The target is an (S)-ureidoglycine aminohydrolase cupin domain-containing protein from Actinomycetota.

Target sequence: MQTSGYTMWSGENSSEAGIWECTAGPSYWSLEQNEFVHILSGSMTVTPDDGDSFFAGPGVTFLVPVGWKGTWDIHETLRKLYVLF

Starting nanobody, numbered sequentially along the chain: EVQLVESGGGVVQPGGSLRLSCVASRITYTLRMMAWYRQTPGNQRDWLATIIGLRARNYADSVKGRFTVSRDNAKNTVYLQMNSLRPEDTALYYCRDDEYGYWGQGTLVTVSS

Predicted starting complex, target first:
């Protein structure tokens, strides 16, 4: 797996927005901020530690609340627009 | 020109711990997206962990629960805390600025009895 991206904006309270990209494979996320996510390309299955899995492909939007932990299982190179707040 | 320098590598027994540091110097911007990779001879660099912003972290399954990535923005430094080390963790460890594509020179970690 490989990761890359760029930051579009940085604000107060460590908020930021940008583009993030990651090649196929599973990874474990730990968020101590809220994250708004919009999928630009690629696909994945998202599995929260204590909830049901869901699929995210191009055009899908979802929010990951602060304190969230779970697995992102990327099927095809994922590119997302995100906001951390 | 930006330089990334890893440190904190060494020889450790299985089950042991190490903390790696990656210090950025000559930087004219704020570090945002930082990652750790490792490499064994004859293989490609394997991704281990990423930190986005201050508190969004993700990990490869091979190190989940054992490794923790963190940062100190006042010091332009990113850390990799490695616990429960195994012989297969023996590698050259690199930090990378994922936004600009800069790599460090690497720090060697050897896990052996």
């Amino acid at each position: 797996m490989q990761t890359s991206g760029y930051t579009m904006w940085s604000g107060e309270n460590s908020s930021e927005a940008g583009i993030w990209e990651c090649t196929a494979g599973p990874s474990y996320w730990s968020l101590e901020q809220n994250e708004f996510v919009h999928i630009l390309s690629g696909s994945m299955t998202v599995t929260p530690d204590d909830g049901d899995s869901f699929f995210a492909g191009p055009g899908v939007t979802f929010l990951v609340p602060v304190g969230w932990k779970g697995t992102w299982d990327i099927h095809e190179t994922l590119r997302k627009l995100y906001v951390l707040f | 020109e930006v330089q990334l320098v890893e440190s904190g590598g060494g020889v450790v027994q299985p089950g042991g711990s190490l903390r790696l540091s990656c210090v950025a110097s000559r930087i004219t911007y704020t570090l945002r997206m930082m990652a750790w990779y490792r490499q064994t001879p004859g293989n490609q660099r394997d991704w281990l962990a990423t930190i986005i912003g201050l508190r969004a972290r993700n990990y490869a399954d091979s190190v989940k629960g054992r490794f923790t990535v963190s940062r100190d923005n006042a010091k332009n430094t990113v850390y990799l805390q490695m616990n429960s080390l195994r012989p297969e963790d023996t590698a050259l460890y690199y930090c990378r600025d994922d936004e600009y594509g800069y790599w460090g020179q690497g720090t060697l970690v050897t896990v052996s009895s």

All structures and binding effects described here are inferred by computation, not observed in experiments.

In the first step, the D98→Y variant shows greatly reduced predicted binding. In the starting design, our baseline, CDR3 residue D98 hydrogen-bonds to target T3, rests against T3 and S4, and pairs its backbone with that of target G5. With tyrosine, no reliable bound arrangement emerges. A large ring may not fit where the short aspartate meets this strand.

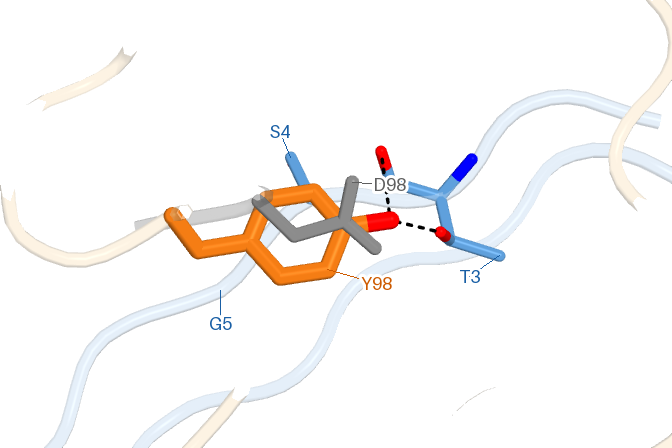
D98→Y beside target T3, S4 and G5, with the old side chain in gray, the new one in orange and target residues in blue. These views use one predicted model apiece and draw its polar contacts as dashes; the discussion ignores those that don't recur across predictions.

Consider Y59→R in CDR2, which is predicted to worsen binding sharply. The arginine keeps the backbone hydrogen bond to target Y28 and also leans against that residue. Elsewhere, however, binder T50 loses its hydrogen bond to target T3, and binder I52 leaves target W20 and W29. The edit seems to unsettle the loop beyond its own position.

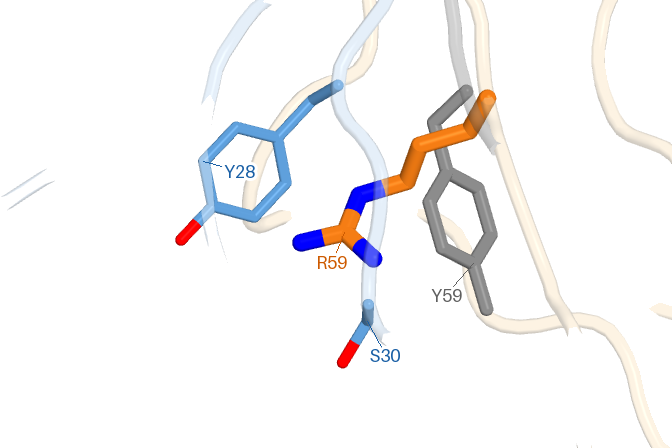
Y59→R with target Y28 and S30.

Variant T30→K, assessed against the target, gives a large gain in predicted affinity. Neither side chain at this CDR1 position touches the target consistently. Binder I52 gains contact with target L84, while binder R32 loses its salt bridge to target E16. These shifts do not readily explain so large a gain, which may be indirect. T30→K enters the baseline.

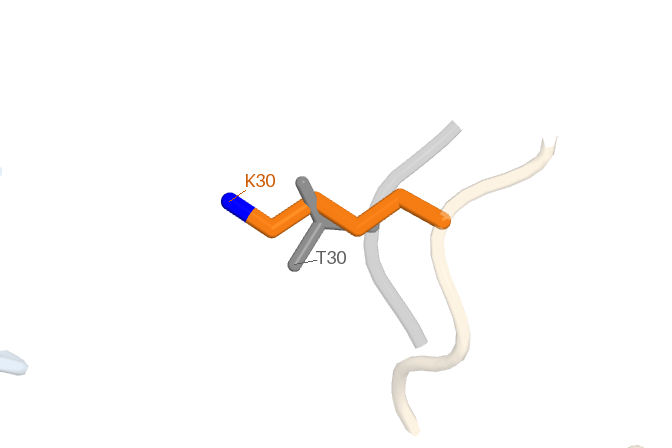
T30→K, with no target residue close enough to be drawn.

The E99→N variant shows essentially unchanged predicted binding. In CDR3, glutamate lies against target Y6 and T7 and hydrogen-bonds to the T7 backbone. Asparagine replaces that packing with hydrogen bonds to both backbones and to the T7 side chain, while binder M33 shifts from target Y6 to W20. A neutral polar group appears to serve as well as the charge. The baseline keeps E99.

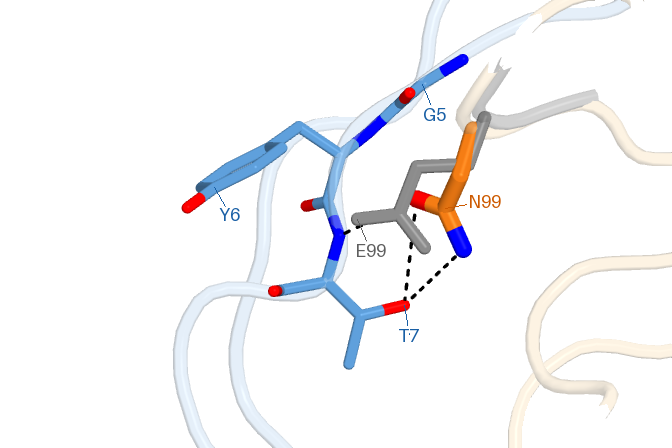
E99→N with target G5, Y6 and T7.

Consider A56→S, which is expected to weaken binding greatly. Serine touches target L84 just as alanine does, but binder I52 loses L84 and binder R55 loses its backbone hydrogen bond to target E32. A hydroxyl is probably a poor neighbor for leucine, and even this small addition may displace CDR2. Alanine stays.

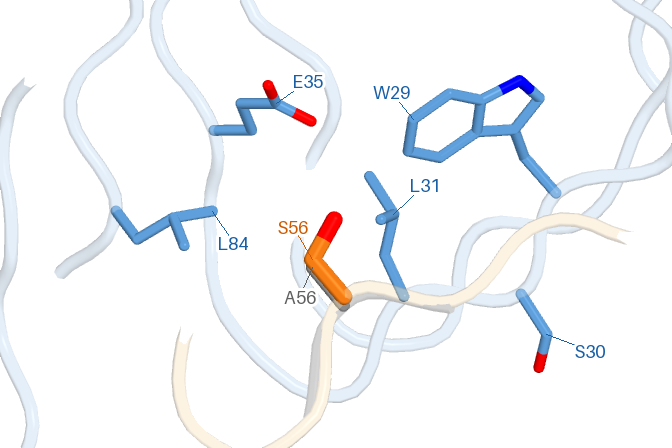
A56→S with target W29, S30, L31, E35 and L84.

Variant N58→Y, modelled against the target, brings a large loss in affinity. In the baseline, this CDR2 asparagine hydrogen-bonds to target S27 and sits against W29. Tyrosine gives up S27, reaches target W20 and hydrogen-bonds to target E35 and K80, but binder I52 loses its contact with W29. The ring may crowd a hydrophobic patch that I52 already serves, so a longer list of contacts need not mean a better design.

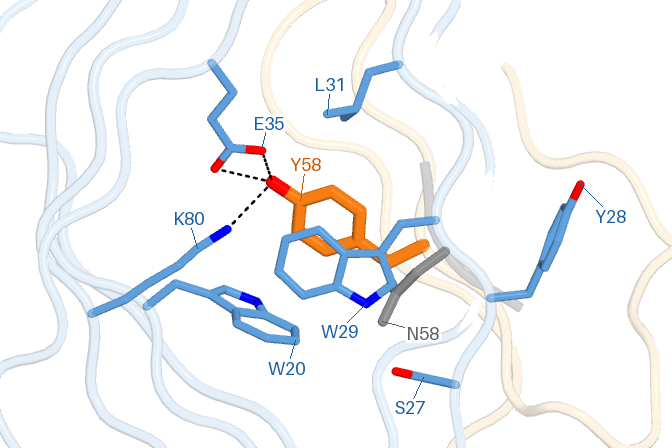
N58→Y with target W20, S27, W29, E35 and K80.

The Y59→F variant shows reduced predicted binding. Only a hydroxyl is removed, and the backbone hydrogen bond to target Y28 survives, so the contacts do not explain the loss. It is milder than the loss with arginine, which hints that the aromatic ring supplies part of what this position needs.

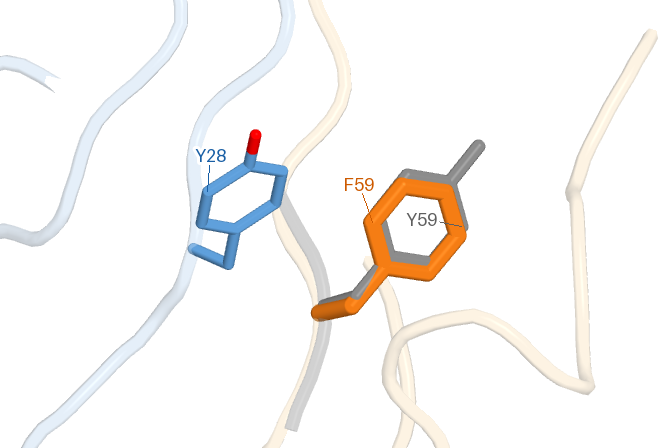
Y59→F with target Y28.

Consider L54→W, which is predicted to worsen binding. The CDR2 leucine rests against target S14, a loop residue. Tryptophan keeps this contact and adds a hydrogen bond to S14, and binder A58's position, still asparagine here, gains one to target W29. Yet binder I52 loses target L84. Making room for the indole may cost more than the new bonds return.

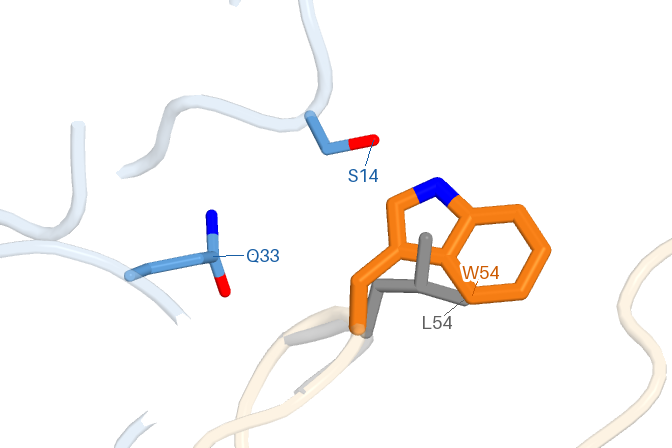
L54→W with target S14 and Q33.

Variant M33→Y, evaluated against the target, gives a loss in predicted affinity. The CDR1 methionine lies across target G5, Y6 and Y82. Tyrosine extends this footprint to T7 and W20 and hydrogen-bonds to Y82 and the Y6 backbone. The salt bridge between binder R32 and target E16 also returns. However, binder I52 and L54 lose target L84 and S14, respectively, as though extra bulk in CDR1 lifts CDR2 away.

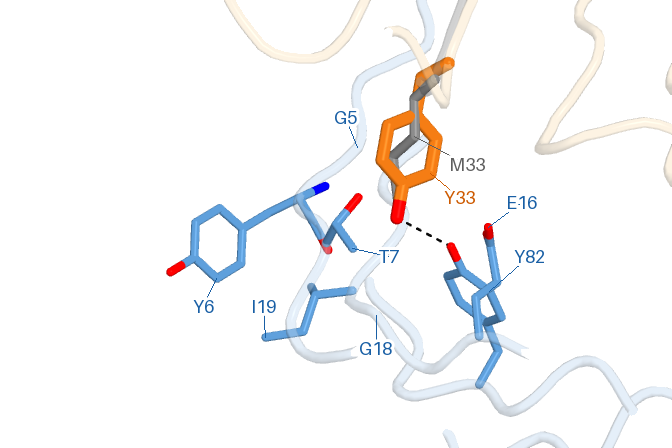
M33→Y with target G5, Y6, T7, E16 and Y82.

The R32→N variant shows reduced binding in the predictions. In the baseline, this CDR1 arginine lies against target T7. Asparagine instead hydrogen-bonds to target T7 and E16, and binder K30 finds target S10. Again, binder I52 loses target L84 and binder L54 loses target S14. The new polar contacts apparently fail to make up for the weaker seating of CDR2.

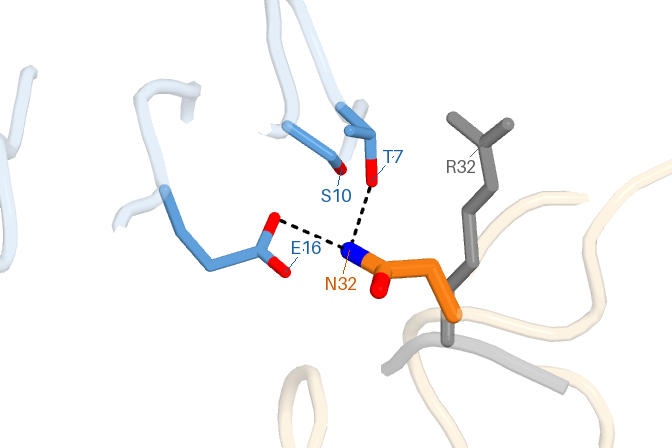
R32→N with target T7, S10 and E16.

Consider Y59→R again, now on the baseline carrying K30, where it is predicted to worsen binding greatly. This time the backbone hydrogen bond to target Y28 disappears, and the arginine only grazes target Y28 and S30. Neighboring binder N58 also loses its bond to target S27. A side-chain edit can evidently disturb a contact made by the main chain.

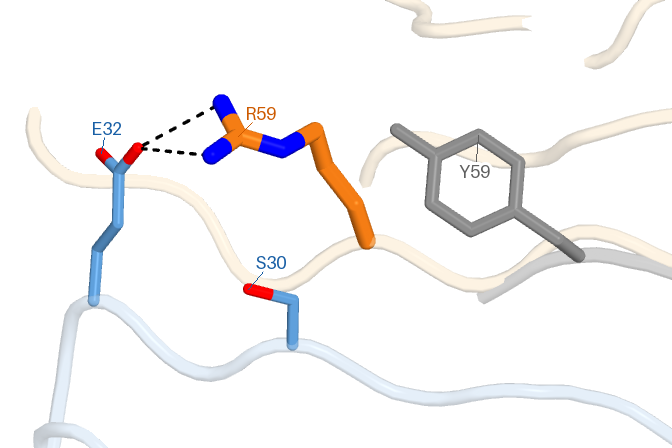
Y59→R with target S30 and E32, the old binder laid onto the new pose.

Variant D98→Q, computed against the target, gives a large loss in affinity. Glutamine retains the aspartate's contacts with target T3, S4 and G5 and adds a hydrogen bond to target W20, while binder T50 loses its bond to T3. Those changes hardly account for the size of the loss. Together with the tyrosine result, it suggests that aspartate's short reach, its charge or both matter here.

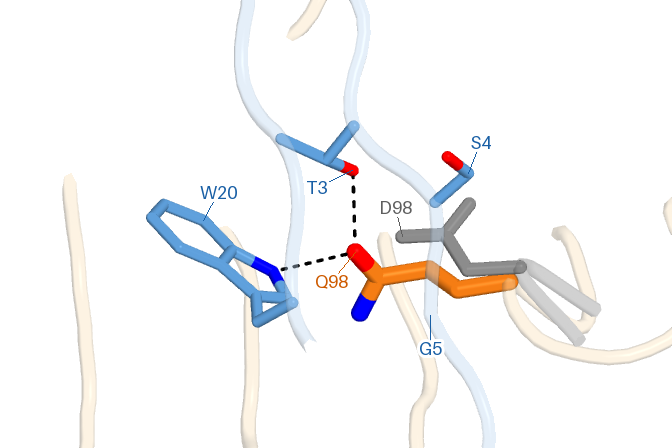
D98→Q with target T3, S4, G5 and W20.

The G53→I/R57→I variant shows greatly reduced predicted binding. In the baseline, binder G53 only brushes target E16 and L84, and binder R57 pairs its backbone with target S30. With both isoleucines in CDR2, the complex cannot be modelled with confidence. Replacing glycine could restrict the loop, and replacing arginine removes a positive charge near target E32, but this step cannot separate the two effects.

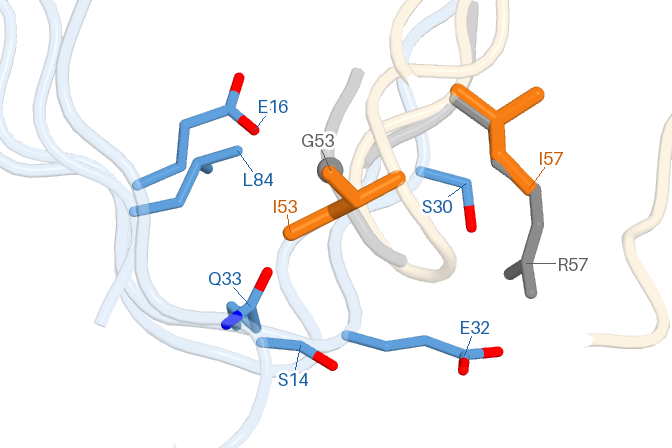
G53→I/R57→I with target E16, S30, E32 and L84.

Consider I52→D/E99→Y, which is expected to weaken binding severely. Binder I52 normally nestles among target W20, W29, Y82 and L84, and binder E99 lies along target Y6 and T7. The variant has no dependable bound structure. Burying a carboxylate among hydrophobic side chains is a plausible cause, although neither edit is tested alone and the tyrosine may contribute.

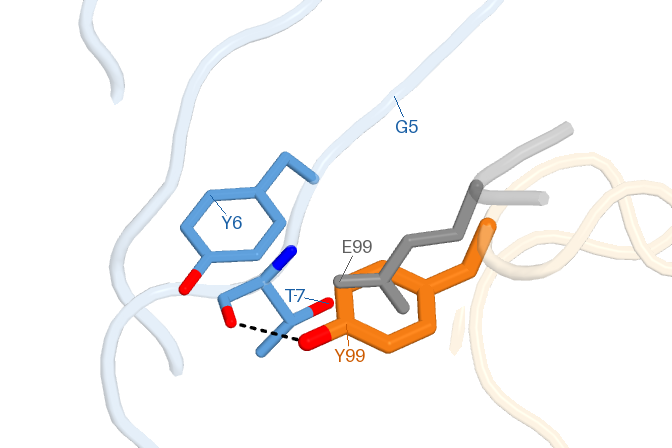
The E99→Y edit with target G5, Y6 and T7.

Variant M33→I, assessed against the target, gives no real change in predicted affinity. Isoleucine still covers target G5 and Y6 but no longer reaches Y82. That contact seems dispensable, and the comparison with tyrosine suggests that a moderately sized aliphatic side chain suits this site. The baseline keeps M33.

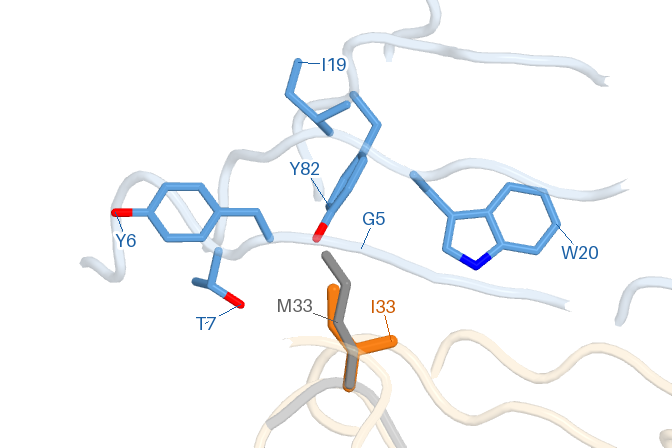
M33→I with target G5, Y6, W20 and Y82.

The Y59→D variant shows much weaker predicted binding. Aspartate makes only glancing contact with target S27 and Y28, and the backbone hydrogen bond to Y28 is gone. Either charge at this position fares worse than phenylalanine, consistent with an aromatic residue helping to hold this stretch of CDR2 against the target strand.

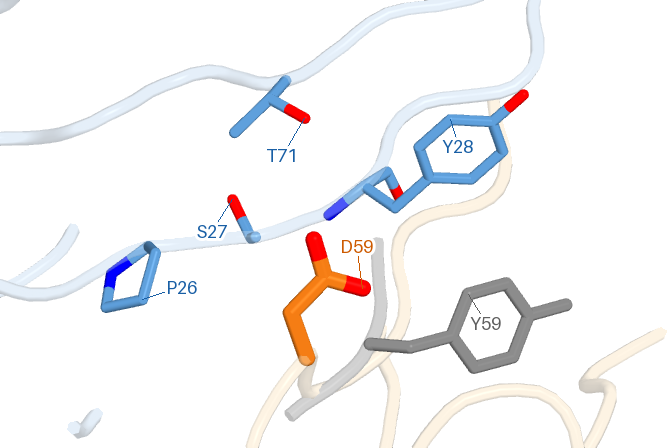
Y59→D with target P26, S27 and Y28, the old binder laid onto the new pose.

Consider R55→G, which is predicted to improve binding. The CDR2 arginine lies against target E32 and Q33 and hydrogen-bonds to the E32 backbone through both its side chain and its main chain. Glycine keeps the main-chain bond and adds one from its own backbone to Q33, while binder N58 settles against target S27. Its flexibility may let the loop fit more closely. R55→G joins K30 in the baseline.

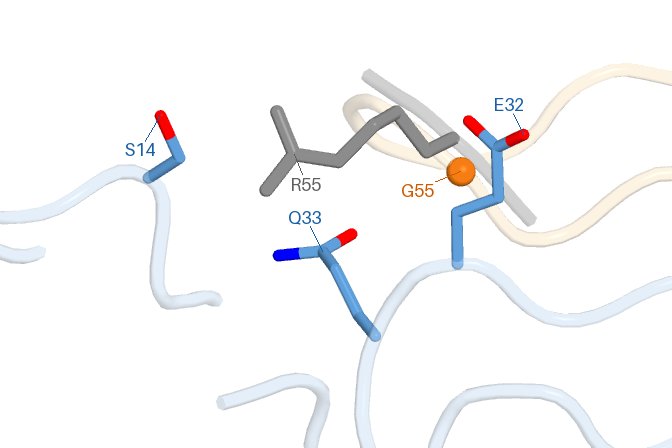
R55→G with target S14, E32 and Q33.

Variant R57→K/N58→A, modelled against the target, gives a gain in affinity. Lysine preserves the backbone pairing with target S30 and also lies against target E32, forming a salt bridge that arginine lacks in the baseline. Alanine keeps contact with target W29 but gives up S27, and binder T50 loses its hydrogen bond to target T3. Better charge pairing and less bulk beside W29 could both help, but neither edit can be credited alone. Both are carried forward.

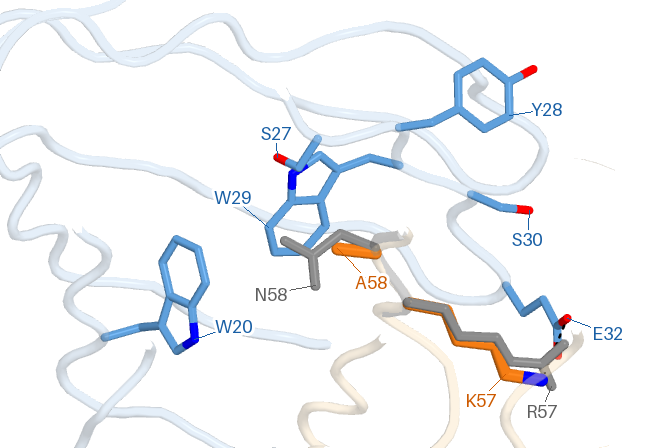
R57→K/N58→A with target S27, W29, S30 and E32.

The best design overall is T30→K/R55→G/R57→K/N58→A, which is predicted to bind far better than the starting nanobody and has a confidently modelled interface.

Final sequence: EVQLVESGGGVVQPGGSLRLSCVASRITYKLRMMAWYRQTPGNQRDWLATIIGLGAKAYADSVKGRFTVSRDNAKNTVYLQMNSLRPEDTALYYCRDDEYGYWGQGTLVTVSS

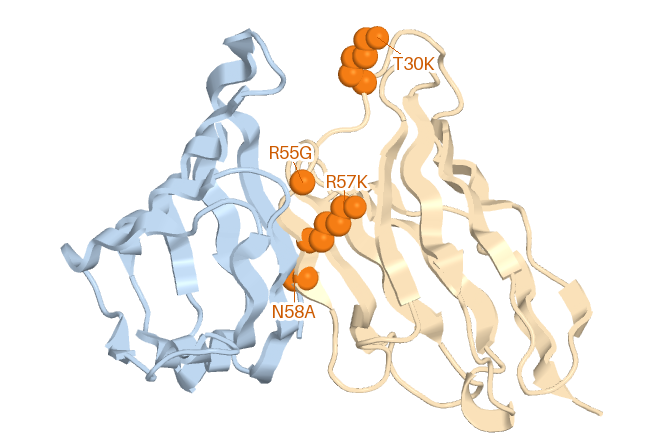
The whole final complex, with the target in pale blue, the binder in pale orange and side chains that differ from the start as orange spheres.

For this target, the predictions favor a binder that pairs its backbone with two stretches of the chain and covers the hydrophobic patch between them. In CDR2, binder G55, K57 and Y59 meet the backbones of target E32, S30 and Y28. Glycine is preferred to arginine at 55, and tyrosine is the best residue tried at 59. Lysine at 57 and alanine at 58 are favored as a pair. Along the target's T3 to T7 strand, the binder does best with aspartate at 98, accepts glutamate or asparagine at 99, and accepts methionine or isoleucine at 33. Binder Y37, W47 and R96, none of them edited, also hold target T3.

The patch formed by target W20, W29, Y82 and L84 appears to suit modest nonpolar side chains, with I52 at its center and A56 and A58 at its edges. In CDR1, the predictions prefer arginine to asparagine at 32 and strongly favor lysine at 30, although K30 makes no steady contact.

The edits to avoid are large aromatics at binder positions 33, 54, 58 and 98, glutamine at 98, a hydroxyl at 56 and a charge at 59. Extra hydrogen bonds repeatedly fail to improve predicted binding when I52 loses part of its hydrophobic seat, so each new contact should be weighed against what it displaces.